Biochemist: A loop tyrosine stands out on our target, the Paenibacillus SecY-interacting protein Syd, where it meets the first helix of a 73-residue minibinder.

The target sequence is: MKVTQAMENYFNKLLFFWEDQFSSFPKISFEEDIESWMYVGVPDEEESVQWRPRLKTTKEDFTLIERELGMKLHPSIKEYFDSFWFLNLQGFYGSNRITLEEVIPNKDILAFFTNQMNFEVSAERKFDYILIGYISPDDQGLLLDNRTGEIVREDYETNELLRVASSLSELIDSLRITK

The starting binder is: MSKEIEEKIKIFNKHIFLFIQQLSLKYNGLKEELISIKNYFKENKSEETLKEAEEFIEEFKEFIKEYRKKKEF

Predicted complex (target, then binder):
């Protein structure tokens, strides 16, 4: 399954859940720096606002990004960033709550990668693993293996990498909105 | 320098990076402070500063737990 299709399936589940439970689009805390077209309507008195995922109609220049990084990126993470604009992608995989990196126009995708490369942890591993999300409440990193496309989690106490899913699309398609 | 101290600094750095990844755009100032804190402990490696770093991680974990509740449904 392609990452775009898995994300579409996820967002359909998310939208159905919110419509069924709340008769609304998904809600999030309002942030002034986020482009207004990311939202649906205006914030309420509690600064809560509706939002919806939106299909991207333009693609990032990953040829330029890869040149600036001096490395190739796995096709799945490129597809991830090229598919949708969205403010939240979270769900349950088994008993774990997983949250993945948001894709918003205010975030520079090149900076997302260069910031990680500048941390000693990523540089030590030759940037073979890309932090794409996190697991809560255990505070574990969720990493993409840039060579294989596998998804792993990192146990910071042992530095062991434990396989979570065979691919980003498998992970996303398996997410449940509720426990 | 002890291998144990070096390893604990690496664990500290991983926690800092994970904190930064979780924070939204409105917390960019806090992200800069977290980077400064990481750099301080990188340049001041000792058993005493390691204890300070561990205490900081535990305190910041509480902030992150409350922050995450605002995004969870």
């Amino acid at each position: 399954m392609k990452v775009t299709q898995a994300m579409e399936n996820y967002f359909n589940k998310l939208l159905f859940f919110w419509e069924d439970q709340f008769s609304s689009f998904p809600k999030i805390s309002f942030e002034e720096d986020i482009e207004s077209w990311m939202y649906v309507g205006v914030p309420d008195e509690e600064e809560s606002v509706q939002w919806r995922p939106r299909l991207k109609t333009t693609k990032e220049d990953f040829t330029l990004i890869e040149r600036e990084l001096g490395m190739k990126l796995h096709p799945s993470i490129k597809e991830y960033f090229d598919s949708f604009w969205f403010l939240n992608l979270q769900g349950f995989y088994g008993s774990n709550r997983i949250t993945l990196e948001e894709v918003i126009p205010n975030k520079d995708i090149l900076a997302f990668f260069t910031n990680q490369m500048n941390f000693e942890v990523s540089a030590e591993r030759k940037f073979d693993y890309i932090l794409i999300g996190y697991i809560s409440p255990d505070d574990q990193g969720l990493l993409l293996d840039n060579r294989t496309g596998e998804i792993v989690r990192e146990d910071y106490e042992t530095n062991e990498l434990l396989r979570v899913a065979s691919s980003l699309s498998e992970l996303i398609d398996s997410l449940r909105i509720t426990k | 320098m002890s291998k144990e101290i070096e390893e604990k600094i690496k664990i500290f750095n991983k926690h800092i990076f994970l904190f930064i990844q979780q924070l939204s755009l409105k917390y960019n100032g806090l992200k800069e402070e977290l980077i400064s804190i990481k750099n301080y402990f990188k340049e001041n490696k000792s058993e005493e500063t390691l204890k300070e770093a561990e205490e900081f991680i535990e305190e910041f974990k509480e902030f992150i737990k409350e922050y995450r509740k605002k995004k969870e449904f």

Structural biologist: That is Syd's Y156. The structures are models, and every effect on binding is computed from them rather than measured.

Biochemist: Mutations always refer to the binder. What does K42->Q + F73->L do?

Structural biologist: K42 forms a salt bridge with Syd's E120, while the terminal F73 rests against Syd's L14, W18, Q90 and I177. The candidate is predicted to impair binding. Q42 has no stable partner and L73 keeps only W18, so the lost charge pair or the smaller side chain could be responsible.

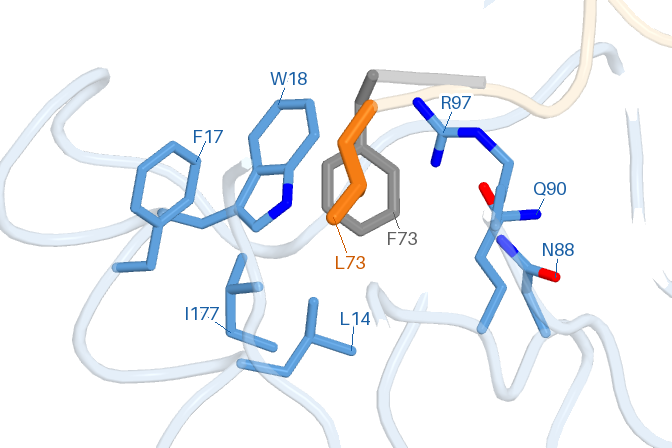
F73->L near Syd's L14, W18 and I177, with the old side chain gray, the new one orange and target residues blue. Here and below, any dashes link polar atoms that lie close in one sampled model; the text goes by what most predictions agree on, which may be fewer bonds.

Biochemist: What about K38->P + R68->W + E72->V?

Structural biologist: These residues pair with Syd's E120, D139 and R97, respectively. The predicted effect is strongly negative. No reliable binding geometry emerges, perhaps because the salt bridges go and proline disrupts the second helix.

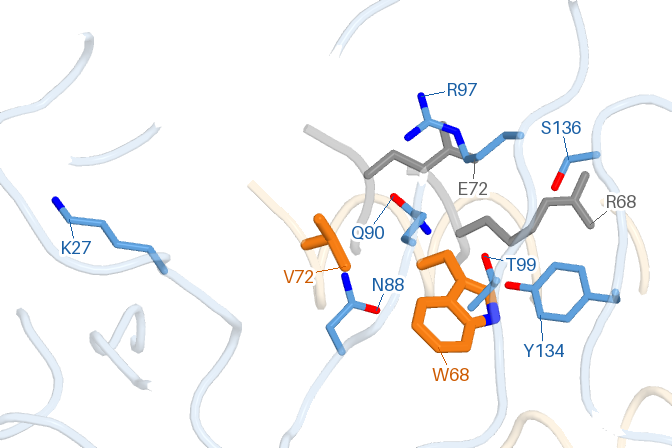
R68->W + E72->V beside Syd's R97, Y134 and S136.

Biochemist: And K70->E + K71->R?

Structural biologist: K70 has no lasting contact, and K71 hydrogen-bonds through its backbone to Syd's N88 and Q90. This candidate comes out ahead in the prediction and becomes the best design so far. R71 keeps the Q90 bond and reaches Syd's E31, while E70 stays unengaged. The new salt bridge may help, though neither mutation is tested alone.

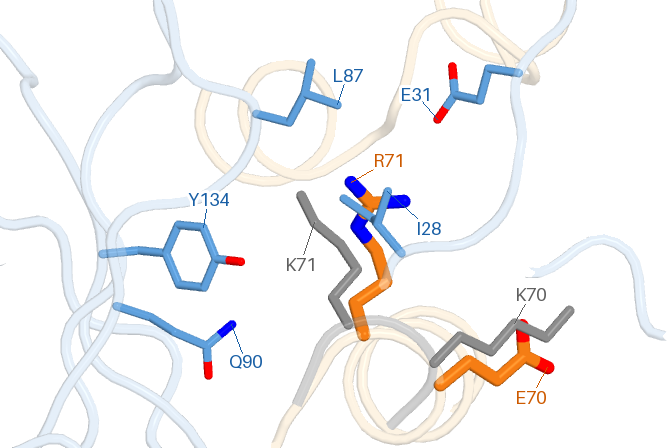
K70->E + K71->R near Syd's E31, L87 and Q90.

Biochemist: Building on that, how does F17->S + F73->A fare?

Structural biologist: The binder's F17 lies against Syd's N115, Q116, F119 and L131, and F73 occupies the patch around Syd's W18. The pair falls far behind in the prediction. S17 only grazes its neighbours and A73 loses its hold, suggesting that small side chains leave too much greasy surface uncovered.

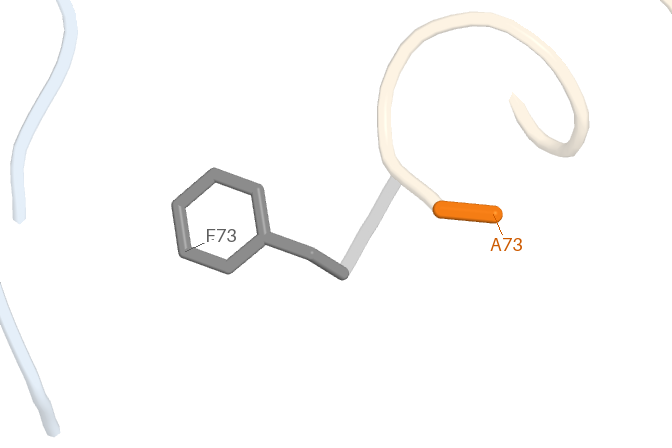
F73->A, with the old binder superimposed on the new pose and no target residue near enough to draw.

Biochemist: What happens with L18->E + I64->L + R71->I?

Structural biologist: L18 nestles among Syd's L131, D139, Q140 and Y156, I64 brushes that same D139, and R71 pairs with Syd's E31. Binding is predicted to be severely impaired. The model finds no convincing placement. Burying a carboxylate beside D139 is a plausible cause, alongside the loss of arginine's charge.

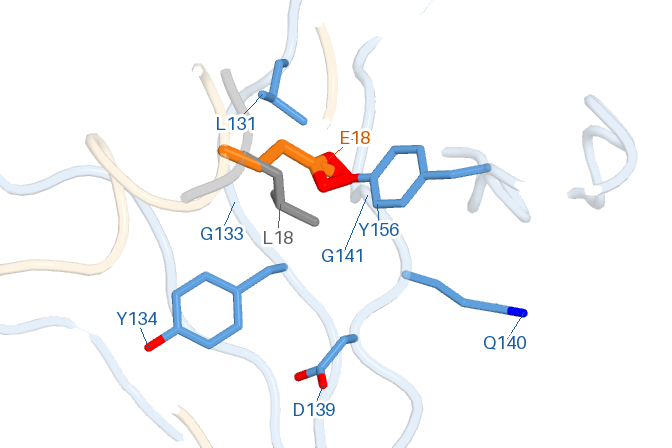
L18->E among Syd's L131, D139, Q140 and Y156.

Biochemist: How about K14->Y + L18->V + Q21->H?

Structural biologist: K14 pairs with Syd's E154 and lies along its V121 and Y156. L18 sits as before, and Q21 touches Syd's L131. The predicted effect is large and negative. Y14 hydrogen-bonds to E154 and H21 adds Syd's F112 and Q116, but V18 retains only L131. Losing leucine's reach and lysine's charge probably outweighs those additions.

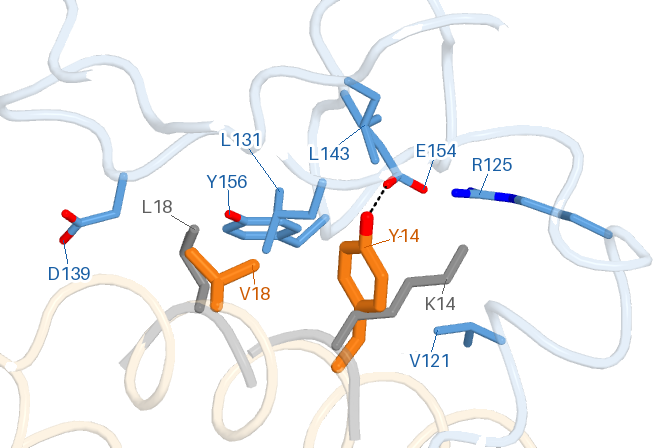
K14->Y + L18->V near Syd's L131, E154 and Y156.

Biochemist: What does F19->Y + L25->P give?

Structural biologist: F19 has no regular partner. L25, in a loop, leans on Syd's I104, N106 and K107, with a backbone bond to Syd's E31. The candidate is predicted to improve binding and is now the best design so far. Y19 hydrogen-bonds to Syd's D139, and P25 keeps the packing without the backbone bond. Either the hydroxyl or a stiffer loop might explain it.

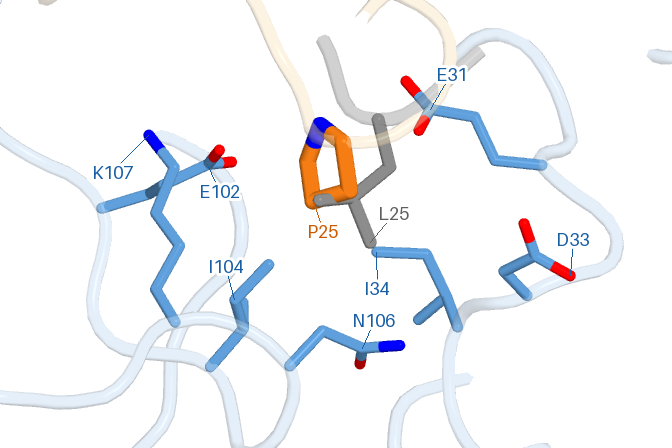
L25->P beside Syd's I104, N106 and K107.

Biochemist: From there, what about Y19->F + R71->K?

Structural biologist: Y19 bonds to Syd's D139, and R71 now bridges Syd's E31 and E102. The predicted effect is roughly neutral, so neither mutation is kept. F19 just skims D139, while K71 retains E102 and its backbone bonds. Neither the hydroxyl nor arginine seems essential, which indirectly points to proline for the previous gain.

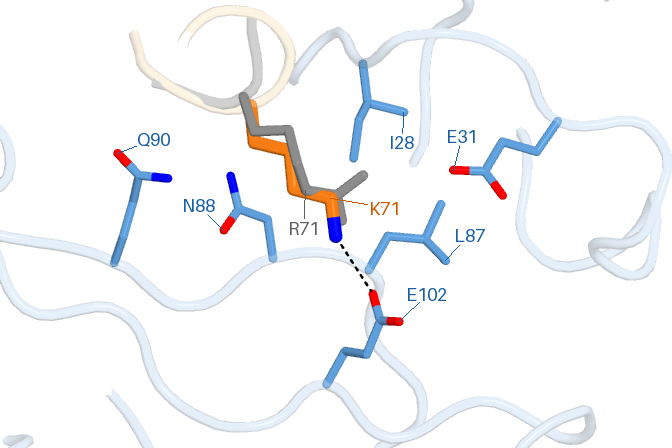
R71->K near Syd's E31, Q90 and E102.

Biochemist: And H15->Y + E32->K + K42->E?

Structural biologist: H15 touches Syd's D139 and Y156 and hydrogen-bonds to its E157. E32 is unengaged, and K42 pairs with Syd's E120. The predicted effect is positive, making this the best design so far. Y15 keeps histidine's contacts and also packs against E157, K32 finds no partner, and E42 merely grazes Syd's S122. The larger ring is a likely contributor. The K42 salt bridge appears dispensable, casting suspicion on F73->L in the first candidate.

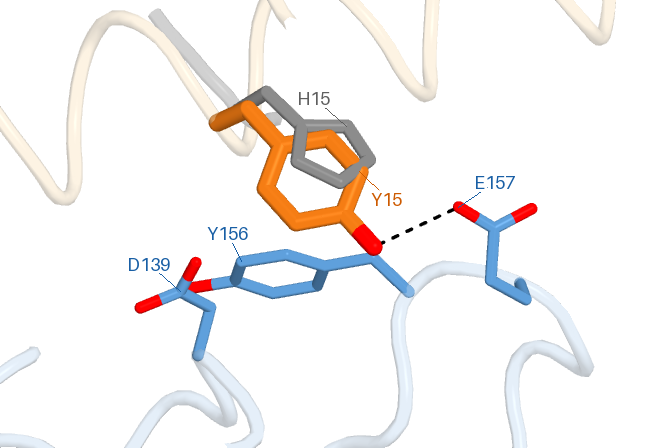
H15->Y with Syd's D139, Y156 and E157.

Biochemist: On that background, what does I11->V + S46->N do?

Structural biologist: I11 rests on Syd's Y156 and E157, while S46 has no steady contact. Predicted binding is essentially unchanged, and the candidate is set aside. V11 still meets Y156 and N46 stays free, so the E157 contact seems to matter little here.

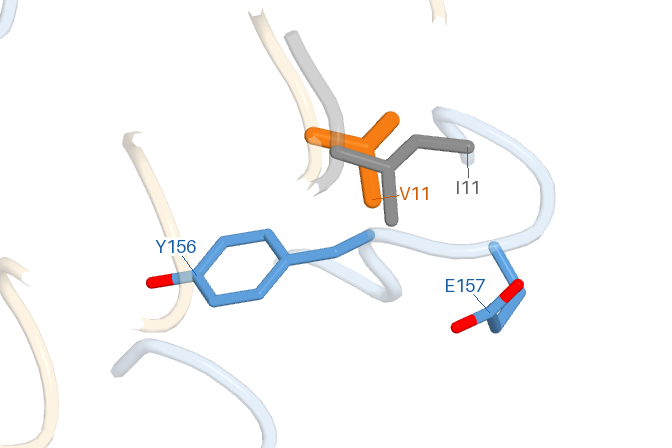
I11->V next to Syd's Y156 and E157.

Biochemist: What about I11->V + E59->K + I64->M?

Structural biologist: I11 sits as just described, and neither E59 nor I64 consistently meets Syd. The candidate comes out level in the prediction and is not adopted. Valine again holds Syd's Y156, and K59 and M64 stay off the interface, which probably explains the tolerance.

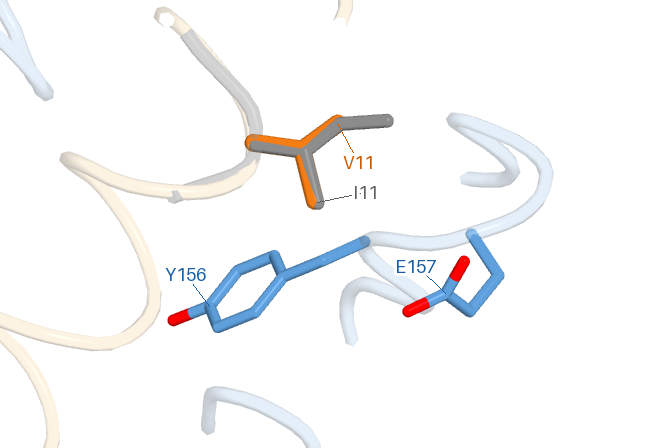
I11->V alongside Syd's Y156 and E157.

Biochemist: And S46->N + I64->M together?

Structural biologist: Neither original residue has a firm partner. The prediction shows no real change, so the best design so far stands. The replacements make no lasting contacts either, although the binder's Q21 picks up Syd's F112.

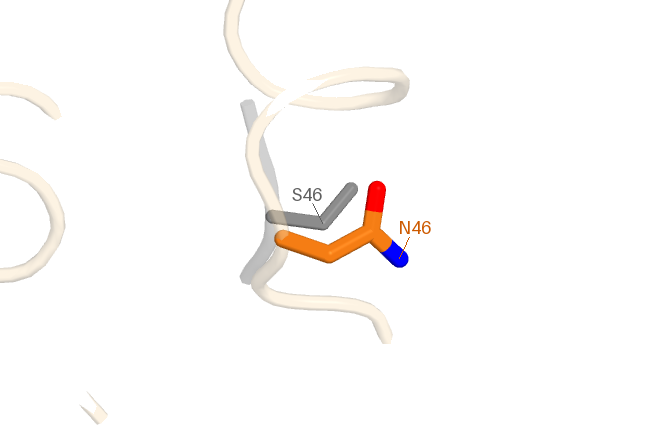
S46->N, with no target residue close enough to show.

Biochemist: How does I11->V + K26->R compare?

Structural biologist: Besides I11's contacts, this involves K26, which lies against Syd's E31 and bonds to it through the backbone. The predicted effect is negligible, and both mutations are dropped. V11 keeps Syd's Y156, and R26 stays against E31 without the hydrogen bond, apparently an adequate substitute.

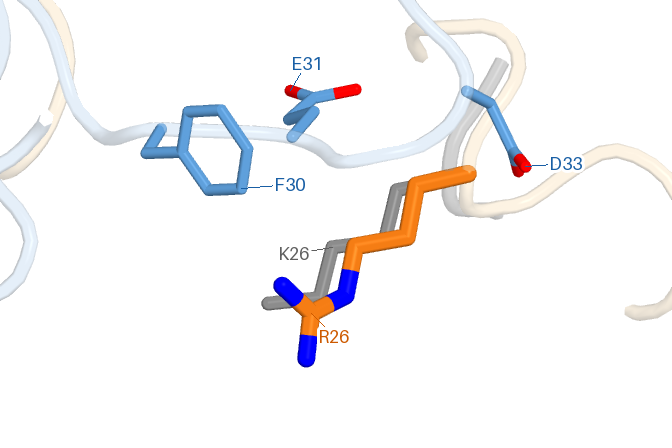
K26->R near Syd's F30, E31 and D33.

Biochemist: What comes of L23->V + E70->Q + E72->F?

Structural biologist: L23 lightly touches Syd's E102 and K107, E70 brushes its S29, and E72 forms a salt bridge with its R97. This candidate comes out far behind in the prediction. V23 loses contact, Q70 changes little, and F72 shifts to Syd's I28 and N88. The binder's P25 also loses some packing. Giving up the R97 pairing may be costly, but that mutation is not isolated.

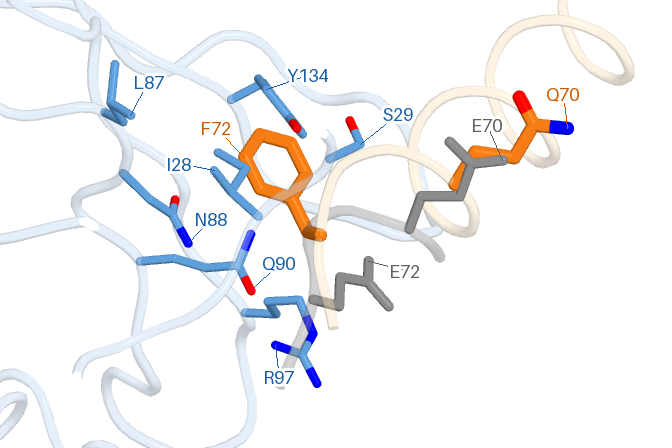
E70->Q + E72->F near Syd's I28, S29, N88 and R97.

Biochemist: What about K14->H + Y15->Q?

Structural biologist: K14 pairs with Syd's E154 and bonds to its N159, while Y15 spans Syd's D139, Y156 and E157. These mutations are predicted to impair binding. H14 makes hydrogen bonds to E154, N159 and the Y156 backbone but no salt bridge, and Q15 keeps only Y156. Extra polar contacts seem not to replace the charge and the broad ring.

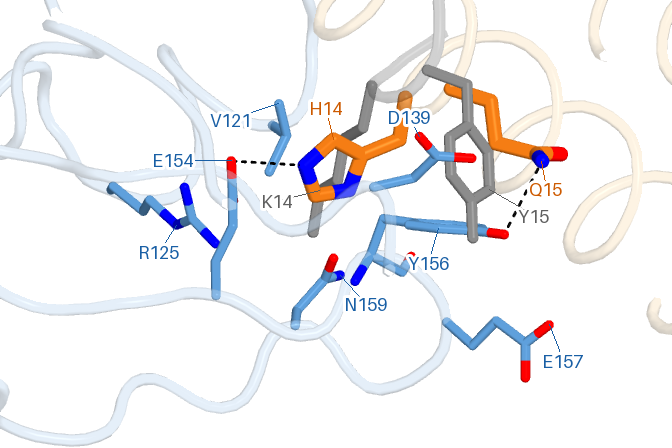
K14->H + Y15->Q among Syd's D139, E154, Y156, E157 and N159.

Biochemist: And Y15->M + E42->K + R71->K?

Structural biologist: Y15 covers that same loop, E42 grazes Syd's S122, and R71 bridges Syd's E31 and E102. The predicted effect is negative. M15 touches only Syd's Y156, K42 does not regain Syd's E120, and K71 keeps E102 but loses E31. Since R71->K is tolerated in an earlier candidate, losing the ring is my leading explanation.

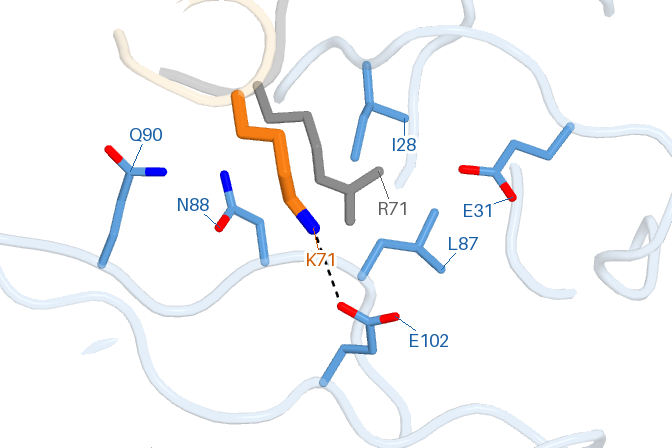
R71->K beside Syd's E31, N88, Q90 and E102.

Biochemist: Which design is best overall?

Structural biologist: The one carrying H15->Y + F19->Y + L25->P + E32->K + K42->E + K70->E + K71->R. It comes out far ahead of the start in the prediction, with a confidently modelled interface.

Its sequence is: MSKEIEEKIKIFNKYIFLYIQQLSPKYNGLKKELISIKNYFEENKSEETLKEAEEFIEEFKEFIKEYRKEREF

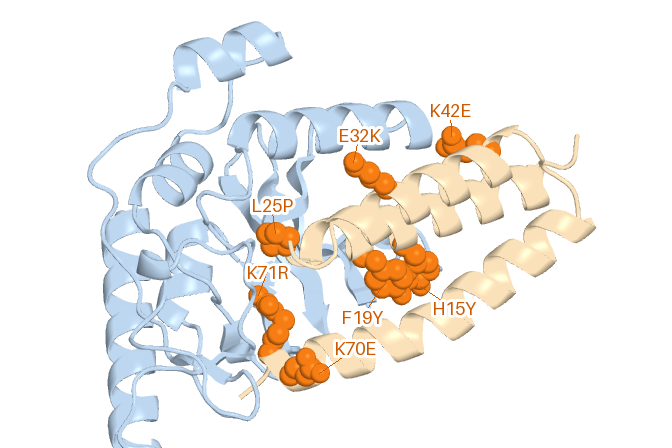
The final complex, with Syd pale blue, the binder pale orange and the changed side chains as orange spheres.

Biochemist: So what does Syd want from a binder?

Structural biologist: The predictions favor a first helix with large nonpolar side chains, the binder's F17 and L18, over Syd's L131 and its neighbours. Around Syd's Y156, they favor an aromatic ring at binder position 15, preferably tyrosine, and lysine at 14 to pair with Syd's E154. Proline at 25 suits the patch around Syd's I104.

At the binder's far end, they favor F73 against Syd's W18 and complementary charges: R68 for Syd's D139, arginine or lysine at 71 for Syd's E102, and E72 for Syd's R97. Binder position 11 accepts valine, 19 either phenylalanine or tyrosine, and 46, 59 and 64 tolerate some change.

Because the mutations come in groups, individual roles remain inferences. Still, the predictions argue against shrinking binder residues 17, 18 or 73, putting an acid at 18, removing the ring at 15, placing proline within the second helix, or swapping the charged tail residues for greasy ones.